The patch this binder covers mixes greasy side chains with many charged ones, carried on the helices, strands and loops of a DUF4180 domain-containing protein from Bacteroidota. The binder is a 67-residue minibinder that lays two helices against it. Everything said here about structure and binding was computed, and none of it was measured.

The target chain: MIKYHTTDNNIKIAEITDKNIRIATPDDALELFANLDEPSCNRIVVRESNLNNDFFDLKTKIAGEILQKFSNYKVKLAIIGDFTKYKSRSLQDFIRESNRGRTVFFADDLDSALSKLGKL

The starting binder: SREEEYEREIERAEQEKRELRASIDRKEAAGNPEDEEEIEQEQIQLLIVLLLIFALDLELERERARN

Predicted structure:
């Protein structure tokens, strides 16, 4: 199920509320893009639970390939989760740098995710 | 040694990280609209490099534990 939000500046954002929807591969991202209310929606909110458990495992290259799909298709992503639980400095640096960009954001709640995506 | 190989790879990745961050910062400061697509691609590459450093740090940790 997809729930749509419209910001004060008339930006439409798609929230993935179905826990069974998984973005485990780049093709999963493409299927999700096909289900968006185009052309008016190119911004997506998911939860950490919608991602594959090995999203950060570089051996699979999954994260990089998924991020490249979002970039190529001009679709922006916010991921809701508790990222303070990750103790790796390298992983915290990754999250921090992602939040400085314009393609993927890590947020701790829905309101923050919607705010970041609405201001792009 | 294997440990030394991982250390060299980490250093190369750290250097690439620094270069990408500097390039992105210069382009963002310049504010040229024609740079927007390149900034986005460099940001994605920077994120990929950061994931590489994370993975290499783990491999180095495992290698040091064997010794």
């Amino acid at each position: 199920m997809i729930k749509y939000h419209t910001t004060d500046n008339n930006i439409k954002i798609a929230e993935i509320t179905d826990k069974n929807i998984r973005i485990a591969t780049p093709d999963d991202a493409l299927e999700l893009f096909a289900n968006l209310d185009e052309p008016s929606c190119n911004r997506i909110v998911v939860r950490e639970s919608n991602l594959n458990n090995d999203f950060f495992d570089l051996k699979t290259k999954i994260a990089g390939e998924i991020l490249q799909k979002f970039s190529n298709y001009k679709v922006k992503l916010a991921i809701i989760g508790d990222f303070t639980k990750y103790k790796s400095r390298s992983l915290q640096d990754f999250i921090r740098e992602s939040n400085r960009g314009r393609t993927v954001f890590f947020a701790d709640d829905l309101d923050s995710a919607l705010s970041k995506l609405g201001k792009l | 040694s294997r440990e030394e190989e991982y250390e060299r790879e980490i250093e190369r990745a750290e250097q690439e990280k620094r270069e990408l961050r500097a390039s992105i910062d210069r382009k963002e400061a310049a504010g040229n609209p024609e740079d927007e697509e390149e900034i986005e691609q460099e940001q994605i590459q920077l994120l990929i490099v950061l994931l590489l450093i994370f993975a290499l740090d783990l491999e180095l940790e495992r290698e040091r534990a064997r010794n």

In the starting model, helix 2 of the binder did most of the greasy work. Its Leu47, Leu50, Leu51 and Phe54 lay against target residues that included Ala63, Leu67, Leu91 and Phe94. Charge pairs surrounded them: binder Arg21 with target Glu97, binder Asp25 with target Arg100, and binder Glu37 and Glu40 with target Lys74. Each mutant below was built on the best design up to that point, called the baseline.

## I44F

With I44F in place, predicted binding to the target was stronger than for the baseline. Position 44 is on helix 2, where Ile44 had touched target Leu67, Gln68, Ser71 and Thr103. Phe44 kept the first three and lost Thr103. Two polar links from neighboring binder residues also went, Glu37 to Lys74 and Gln41 to Ser71. The contact list doesn't explain the gain, though the larger, greasier Phe may simply suit Leu67 better. I44F joined the baseline.

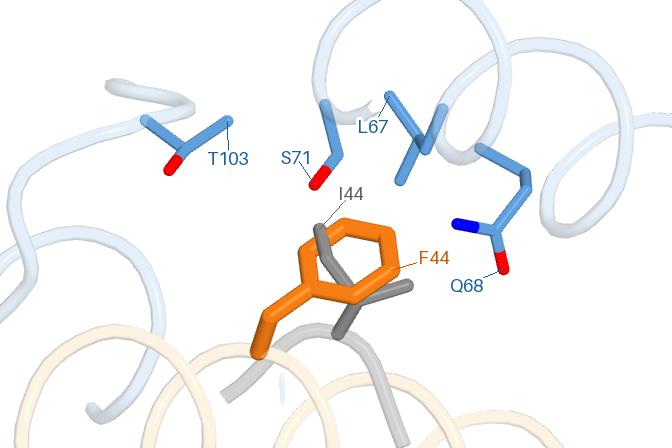
I44F on the binder, with the old side chain in gray, the new one in orange and target residues Leu67, Gln68, Ser71 and Thr103 in blue. Only one of the repeated predictions is pictured each time, with dashes for its possible hydrogen bonds; the text goes by what most predictions agree on, which may be fewer bonds.

## E59L

I'd call E59L a predicted loser for binding the target. Glu59 sits near the end of helix 2 and had only a marginal contact with target Lys59. Leu59 had no lasting contact at all. Losing a negative charge near a lysine may account for the drop. The baseline kept Glu59.

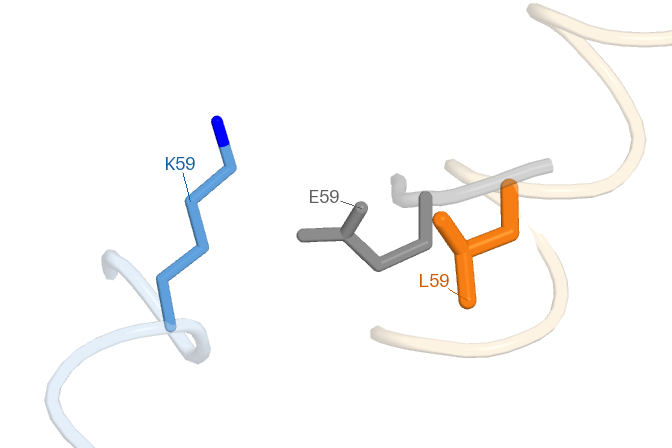
E59L on the binder, shown with target Lys59.

## Q43A + L52F + A55L

With Q43A + L52F + A55L, the binder was predicted to bind the target much less tightly. All three positions are on helix 2. Gln43 had grazed target Arg100, Gly101 and Arg102, and Ala43 reached none of them. Phe52 and Leu55 both pressed against target Leu58, and Leu55 added Phe56. Meanwhile the binder's unmutated Leu47 lost its contact with target Glu97. The extra greasy contact didn't pay, perhaps because the bulkier side chains fit poorly, but the three mutations can't be separated. None was kept.

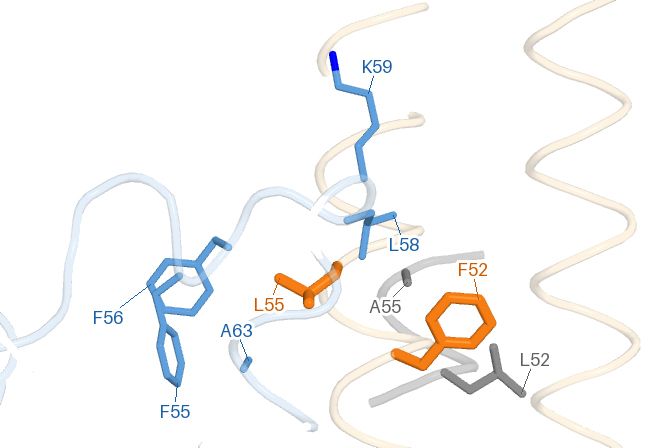
L52F and A55L on the binder, near target Phe55, Phe56, Leu58, Lys59 and Ala63.

## L46F + L47N + L51F + D57E

In silico, L46F + L47N + L51F + D57E should lower affinity for the target by a wide margin. Leu46 had touched target Glu97, and Phe46 did not. Leu47 had covered Phe94, Glu97 and Ser98, while Asn47 moved to Thr103 and Val104. Phe51 held on to Ala63 and Phe94 and added Leu58, and Glu57 kept the hydrogen bond to Ser90. Binder Phe44 also lost Leu67 and Gln68. Swapping greasy Leu47 for polar Asn is a plausible culprit, though this combination can't prove it. The baseline stood.

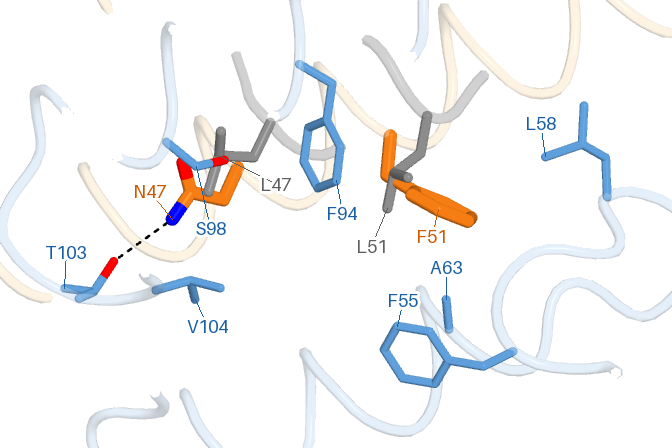
L47N and L51F on the binder, with target Phe55, Leu58, Ala63, Phe94, Ser98, Thr103 and Val104.

## Q43N + L50I + L51E

With Q43N + L50I + L51E in place, predicted binding to the target was stronger than for the baseline. Asn43 made a hydrogen bond to the backbone of target Glu97, where Gln43 had only loose contacts. Ile50 kept Leu50's contacts with Asp93, Phe94 and Glu97 and added Ser90. Glu51 gave up Ala63 but touched Leu58, Lys61 and Phe94, and its side chain bonded to the backbone of Gly64. The negative charge of Glu51 beside Lys61 may have helped. The mutations came together, so credit is shared, and all three entered the baseline.

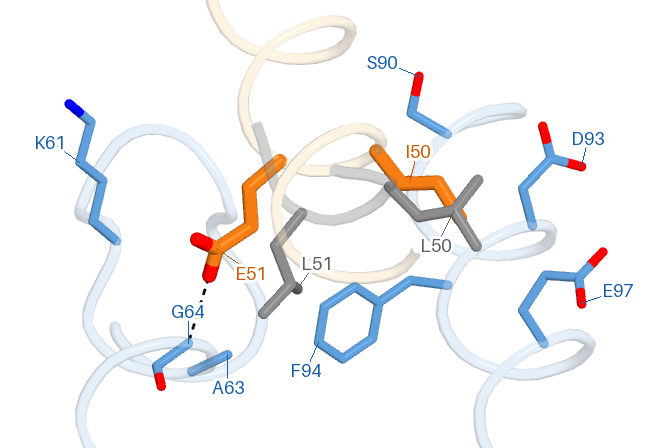
L50I and L51E on the binder, facing target Lys61, Ala63, Gly64, Ser90, Asp93, Phe94 and Glu97.

## N43E + L58D + E59L + N67Q

I'd call N43E + L58D + E59L + N67Q a predicted winner for binding the target. Asn43 had bonded to the backbone of target Glu97. Glu43 turned to Arg102 instead, with a salt bridge and a hydrogen bond to its backbone, and also touched Gly101. Asp58 stayed against target Lys59, as Leu58 had. Positions 59 and 67 had no lasting target contact before or after. Opposite charges at Arg102 and Lys59 offer a likely reason, but no single mutation was isolated. E59L had looked harmful alone on an earlier baseline, and here it was carried forward with the other three.

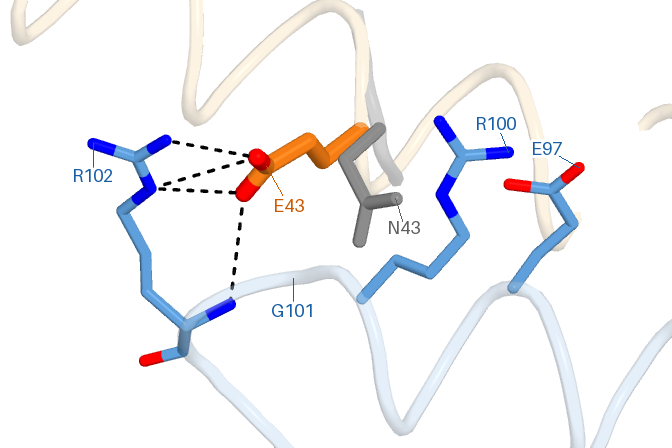
N43E on the binder, beside target Glu97, Arg100, Gly101 and Arg102.

## F54H

With F54H, the binder was predicted to bind the target much less tightly. Phe54, on helix 2, had spread over target Asp57, Leu58, Lys59, Ser88, Ser90 and Leu91. His54 kept only Leu58, Lys59 and Ser90, and gained a hydrogen bond to Ser90. The salt bridge between binder Glu14 and target Arg89 was lost too. The smaller, more polar ring probably couldn't replace Phe's greasy contact. Phe54 stayed.

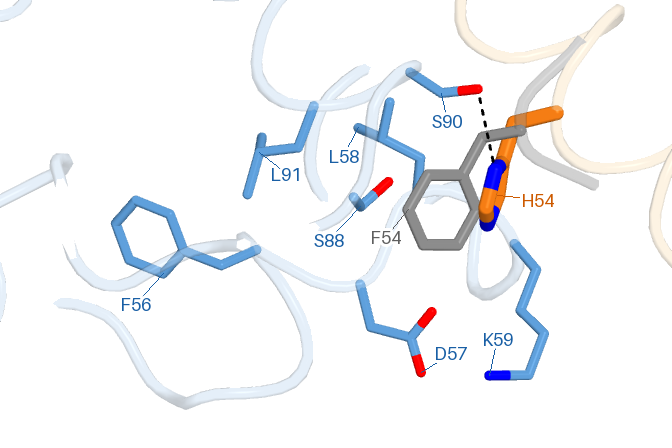
F54H on the binder, among target Phe56, Asp57, Leu58, Lys59, Ser88, Ser90 and Leu91.

## E28K + E43D + E51Q + A55P

In silico, E28K + E43D + E51Q + A55P should lower affinity for the target by a wide margin. Glu28, on helix 1, had paired with target Arg102, and Lys28 set a like charge near it. Asp43 lost the salt bridge to Arg102 but formed hydrogen bonds around Arg102 and Thr103. Gln51 lost Leu58, Lys61 and the bond to Gly64's backbone, touching Gly64 and Phe94 instead. Pro55 touched Leu58 and Lys59, where Ala55 had touched only Lys59. The whole binder also shifted on the target. Repulsion at Lys28 may have contributed, but the four can't be untangled. All were dropped.

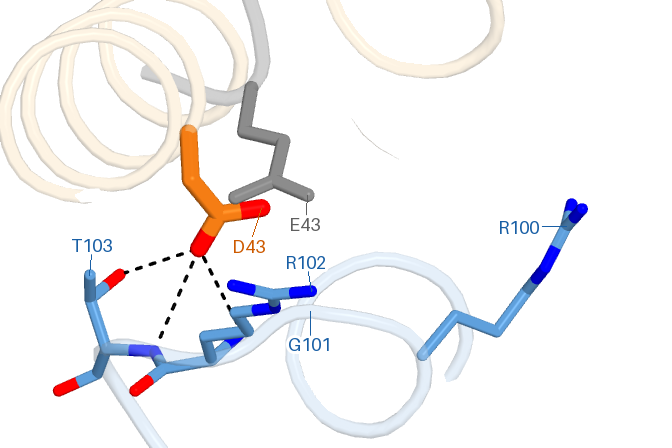
E43D on the binder, with target Arg100, Gly101, Arg102 and Thr103.

## E3V + E14Q + K17R

With E3V + E14Q + K17R in place, predicted binding to the target was weaker than for the baseline. All three lie on helix 1. Position 3 had no lasting target contact either way. Glu14 had formed a salt bridge with target Arg89, which uncharged Gln14 could not. Arg17 kept the salt bridge to target Asp93 but came near Arg96, a like charge. Binder Asp57 also lost its links to Arg89 and Ser90. The missing charge at position 14 is a reasonable suspect, not an isolated one. The baseline was unchanged.

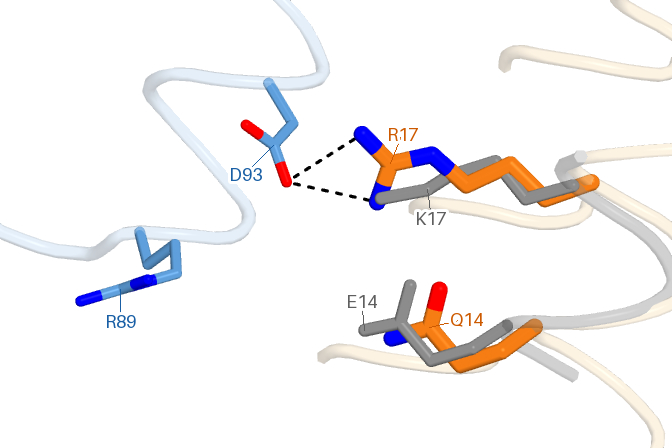
E14Q and K17R on the binder, near target Arg89 and Asp93.

## E51L

I'd call E51L a clear predicted loser for binding the target, by a large margin. Glu51 had touched target Leu58 and Lys61 and bonded to the backbone of Gly64. Leu51 touched Leu58, Ala63 and Phe94, a greasier set. The binder shifted, and helix 1 lost its salt bridges from Glu14 to Arg89 and from Lys17 to Asp93. Leu can offer neither the charge nor the hydrogen bond of Glu, which may be what counted. Glu51 stayed.

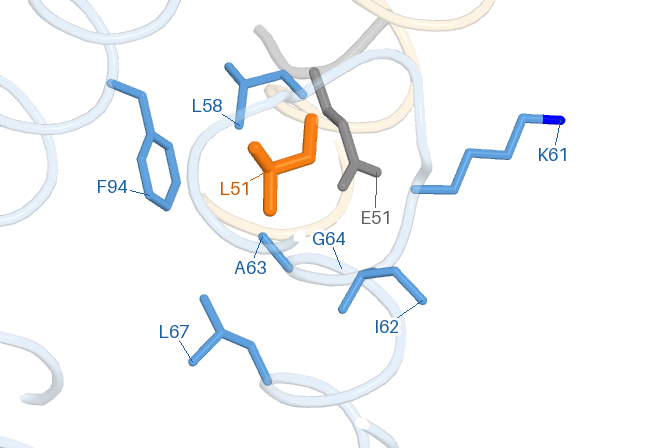
E51L on the binder, with target Leu58, Lys61, Ile62, Ala63, Gly64, Leu67 and Phe94.

## L47I

With L47I, the binder was predicted to bind the target less tightly. Ile47 touched the same target residues as Leu47 had: Phe94, Glu97 and Ser98. The losses were elsewhere, including the salt bridge from binder Glu40 to target Lys74 and the contact of binder Glu43 with Arg102. The contacts at position 47 don't explain the drop. Leu and Ile are equally greasy but differently shaped, so fit may matter. Leu47 was retained.

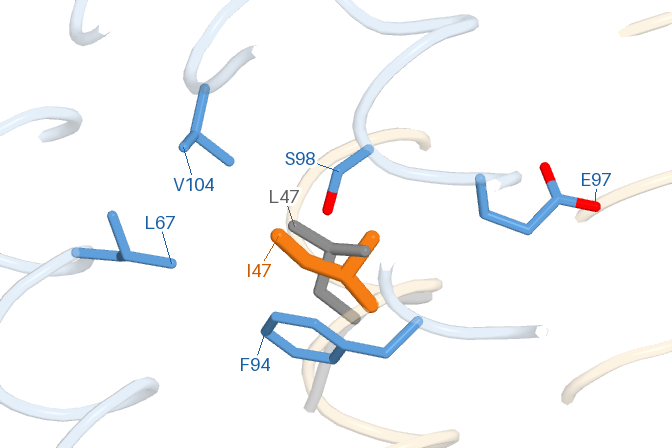
L47I on the binder, against target Leu67, Phe94, Glu97, Ser98 and Val104.

## I53D

In silico, I53D should lower affinity for the target by a wide margin. Ile53, on helix 2, had only brushed target Arg89 and Ser90, and Asp53 held neither. The helix 1 salt bridges to Arg89 and Asp93 disappeared as well. So little direct contact doesn't account for so large a drop. Putting a charge where a greasy side chain had been may have cost more than the target contacts reveal. The baseline kept Ile53.

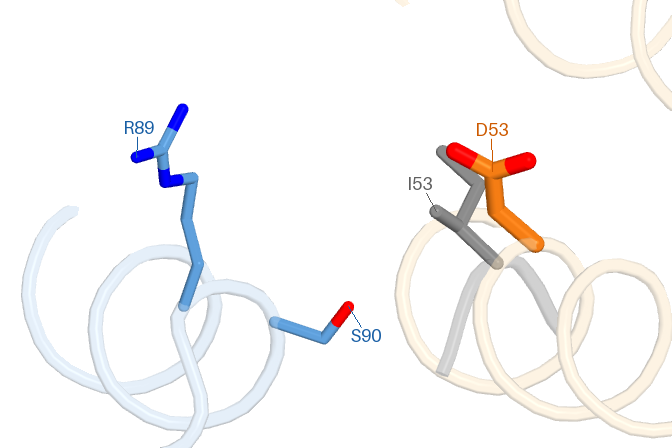
I53D on the binder, beside target Arg89 and Ser90.

## E51M

With E51M in place, predicted binding to the target was far weaker than for the baseline. Met51 touched Leu58, Ala63, Gly64, Leu67 and Phe94, more target residues than Glu51 had. It lost Lys61 and the hydrogen bond to Gly64's backbone, and the binder shifted again, without the helix 1 salt bridges to Arg89 and Asp93. As with Leu51, added grease apparently didn't make up for the missing charge and polarity. Glu51 remained.

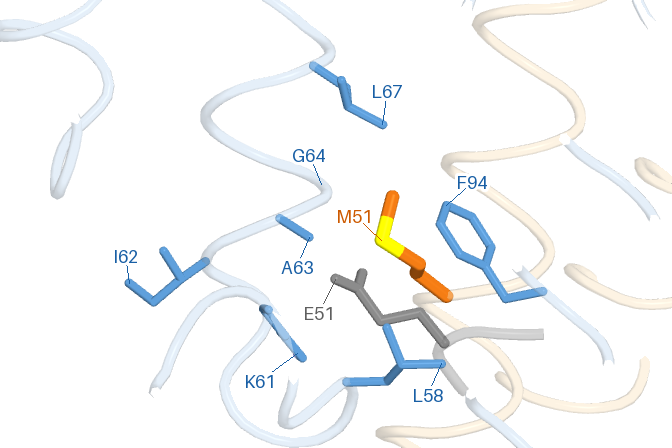
E51M on the binder, with target Leu58, Lys61, Ile62, Ala63, Gly64, Leu67 and Phe94.

## R21Y

I'd call R21Y neutral for predicted binding to the target. Arg21, on helix 1, had paired with target Glu97 while sitting close to Arg100, a like charge. Tyr21 kept hold of Glu97 through a hydrogen bond and direct packing. The binder shifted and lost the Glu14 and Lys17 salt bridges, yet gained contacts around Lys74, Lys76 and Thr103. Losing the attraction to Glu97 and the repulsion from Arg100 together may have evened out. With no gain, Arg21 stayed.

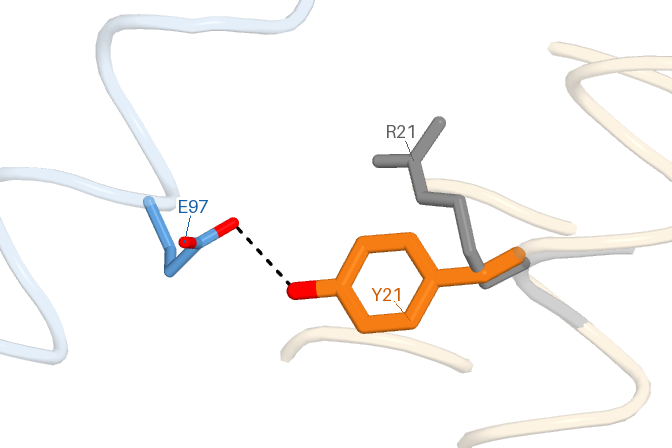
R21Y, with the old binder laid onto the new pose, beside target Glu97.

## E43L

With E43L, the binder was predicted to bind the target less tightly. Glu43 had touched Gly101 and Arg102, with a salt bridge and a backbone hydrogen bond to the latter. Leu43 touched only Arg100. Binder Glu28 lost its own salt bridge to Arg102, though Glu40 gained hydrogen bonds to Arg102's backbone and to Thr103. A greasy side chain can't pair with an arginine's charge, which fits the drop. The baseline held on to Glu43.

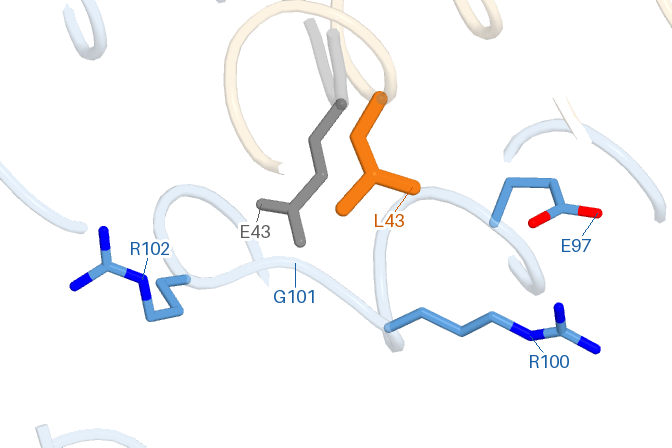
E43L on the binder, near target Glu97, Arg100, Gly101 and Arg102.

## E14L + K17Y + I50M + E51L

In silico, E14L + K17Y + I50M + E51L should lower affinity for the target. Leu14 lost the salt bridge to Arg89, and Tyr17 exchanged Asp93 for a hydrogen bond to Glu97. Met50 kept Asp93, Phe94 and Glu97 but let go of Ser90. Leu51 again took Leu58, Ala63 and Phe94 in place of Glu51's polar contacts. The binder shifted, and Asp25 lost its salt bridge to Arg100. Fewer charge pairs may explain the drop, with E51L already harmful alone. None was carried forward.

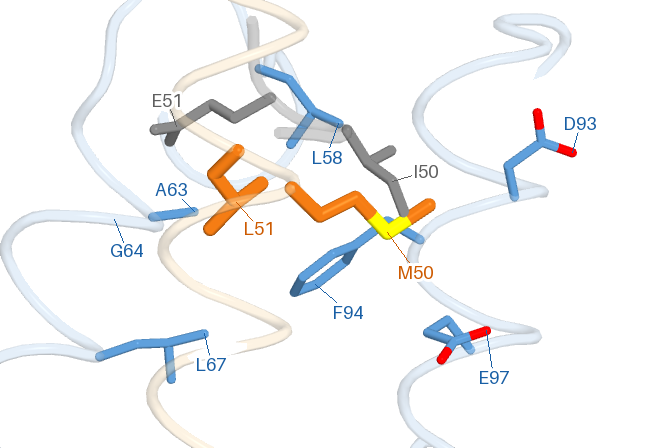
I50M and E51L on the binder, with target Leu58, Ala63, Gly64, Leu67, Asp93, Phe94 and Glu97.

## R21F + I39F + E43K

With R21F + I39F + E43K in place, predicted binding to the target was far weaker than for the baseline. Phe21 touched Glu97 but lost the salt bridge. Phe39 had no lasting contact, where Ile39 had grazed Arg102. Lys43 kept Gly101 and lost every link to Arg102. Binder Glu40 picked up a salt bridge to Arg102, which evidently wasn't enough. Reversing the charge at position 43, close to an arginine, is a likely contributor, though not a proven one. The baseline was left as it was.

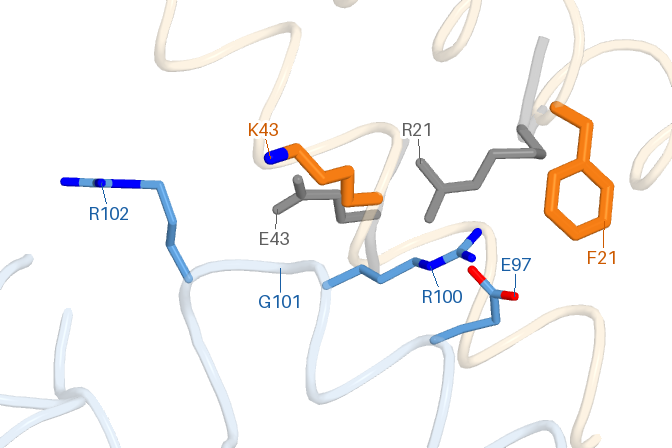
R21F and E43K on the binder, with target Glu97, Arg100, Gly101 and Arg102.

## The best design

The N43E + L58D + E59L + N67Q mutant finished as the overall best, and its predicted binding was far stronger than the starting design's. It also carries I44F, L50I and L51E.

The final binder: SREEEYEREIERAEQEKRELRASIDRKEAAGNPEDEEEIEQEEFQLLIVIELIFALDDLLERERARQ

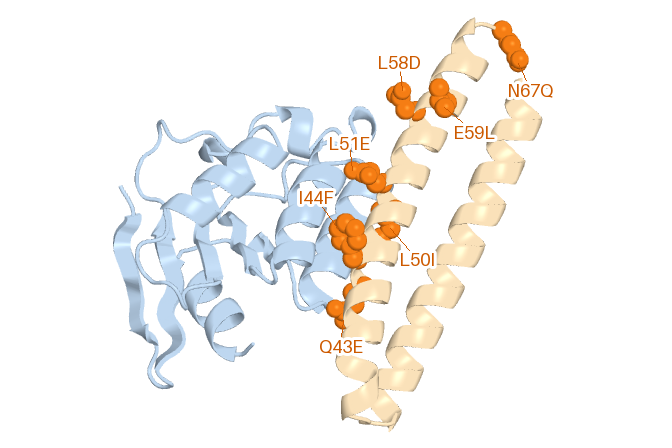
The whole final complex, with the target in pale blue, the binder in pale orange and the side chains that differ from the start as orange spheres.

## What this target wants from a binder

The predictions favor a helix 2 that is greasy at some positions and acidic at others. Phe54 should stay a large, greasy aromatic over target Leu58 and Leu91, since His alone cost a lot. Leu47 belongs against Phe94, and even Ile was worse. Ile53 should stay greasy despite its slight target contact. Phe at 44 was favored over Ile, the only comparison made there.

Position 51 favors Glu, near Lys61 and Gly64. Leu and Met each did much worse alone, despite their greasy contacts. Position 43 also favors Glu, facing Arg102. Leu was worse alone, while Ala, Asp and Lys appeared only in losing combinations.

On helix 1, acids at 14 and 28 and a base at 17 pair with target Arg89, Arg102 and Asp93. Changes there always came in groups, so their separate worth is uncertain. Position 21 looks tolerant, as Tyr matched Arg.

The things to avoid are grease at 51 or 43, a charge at 53 and, more tentatively, positive charge at 28 or 43 near Arg102. Position 59 is unsettled: Leu hurt alone, yet sits in the best design alongside Asp58, which faces target Lys59.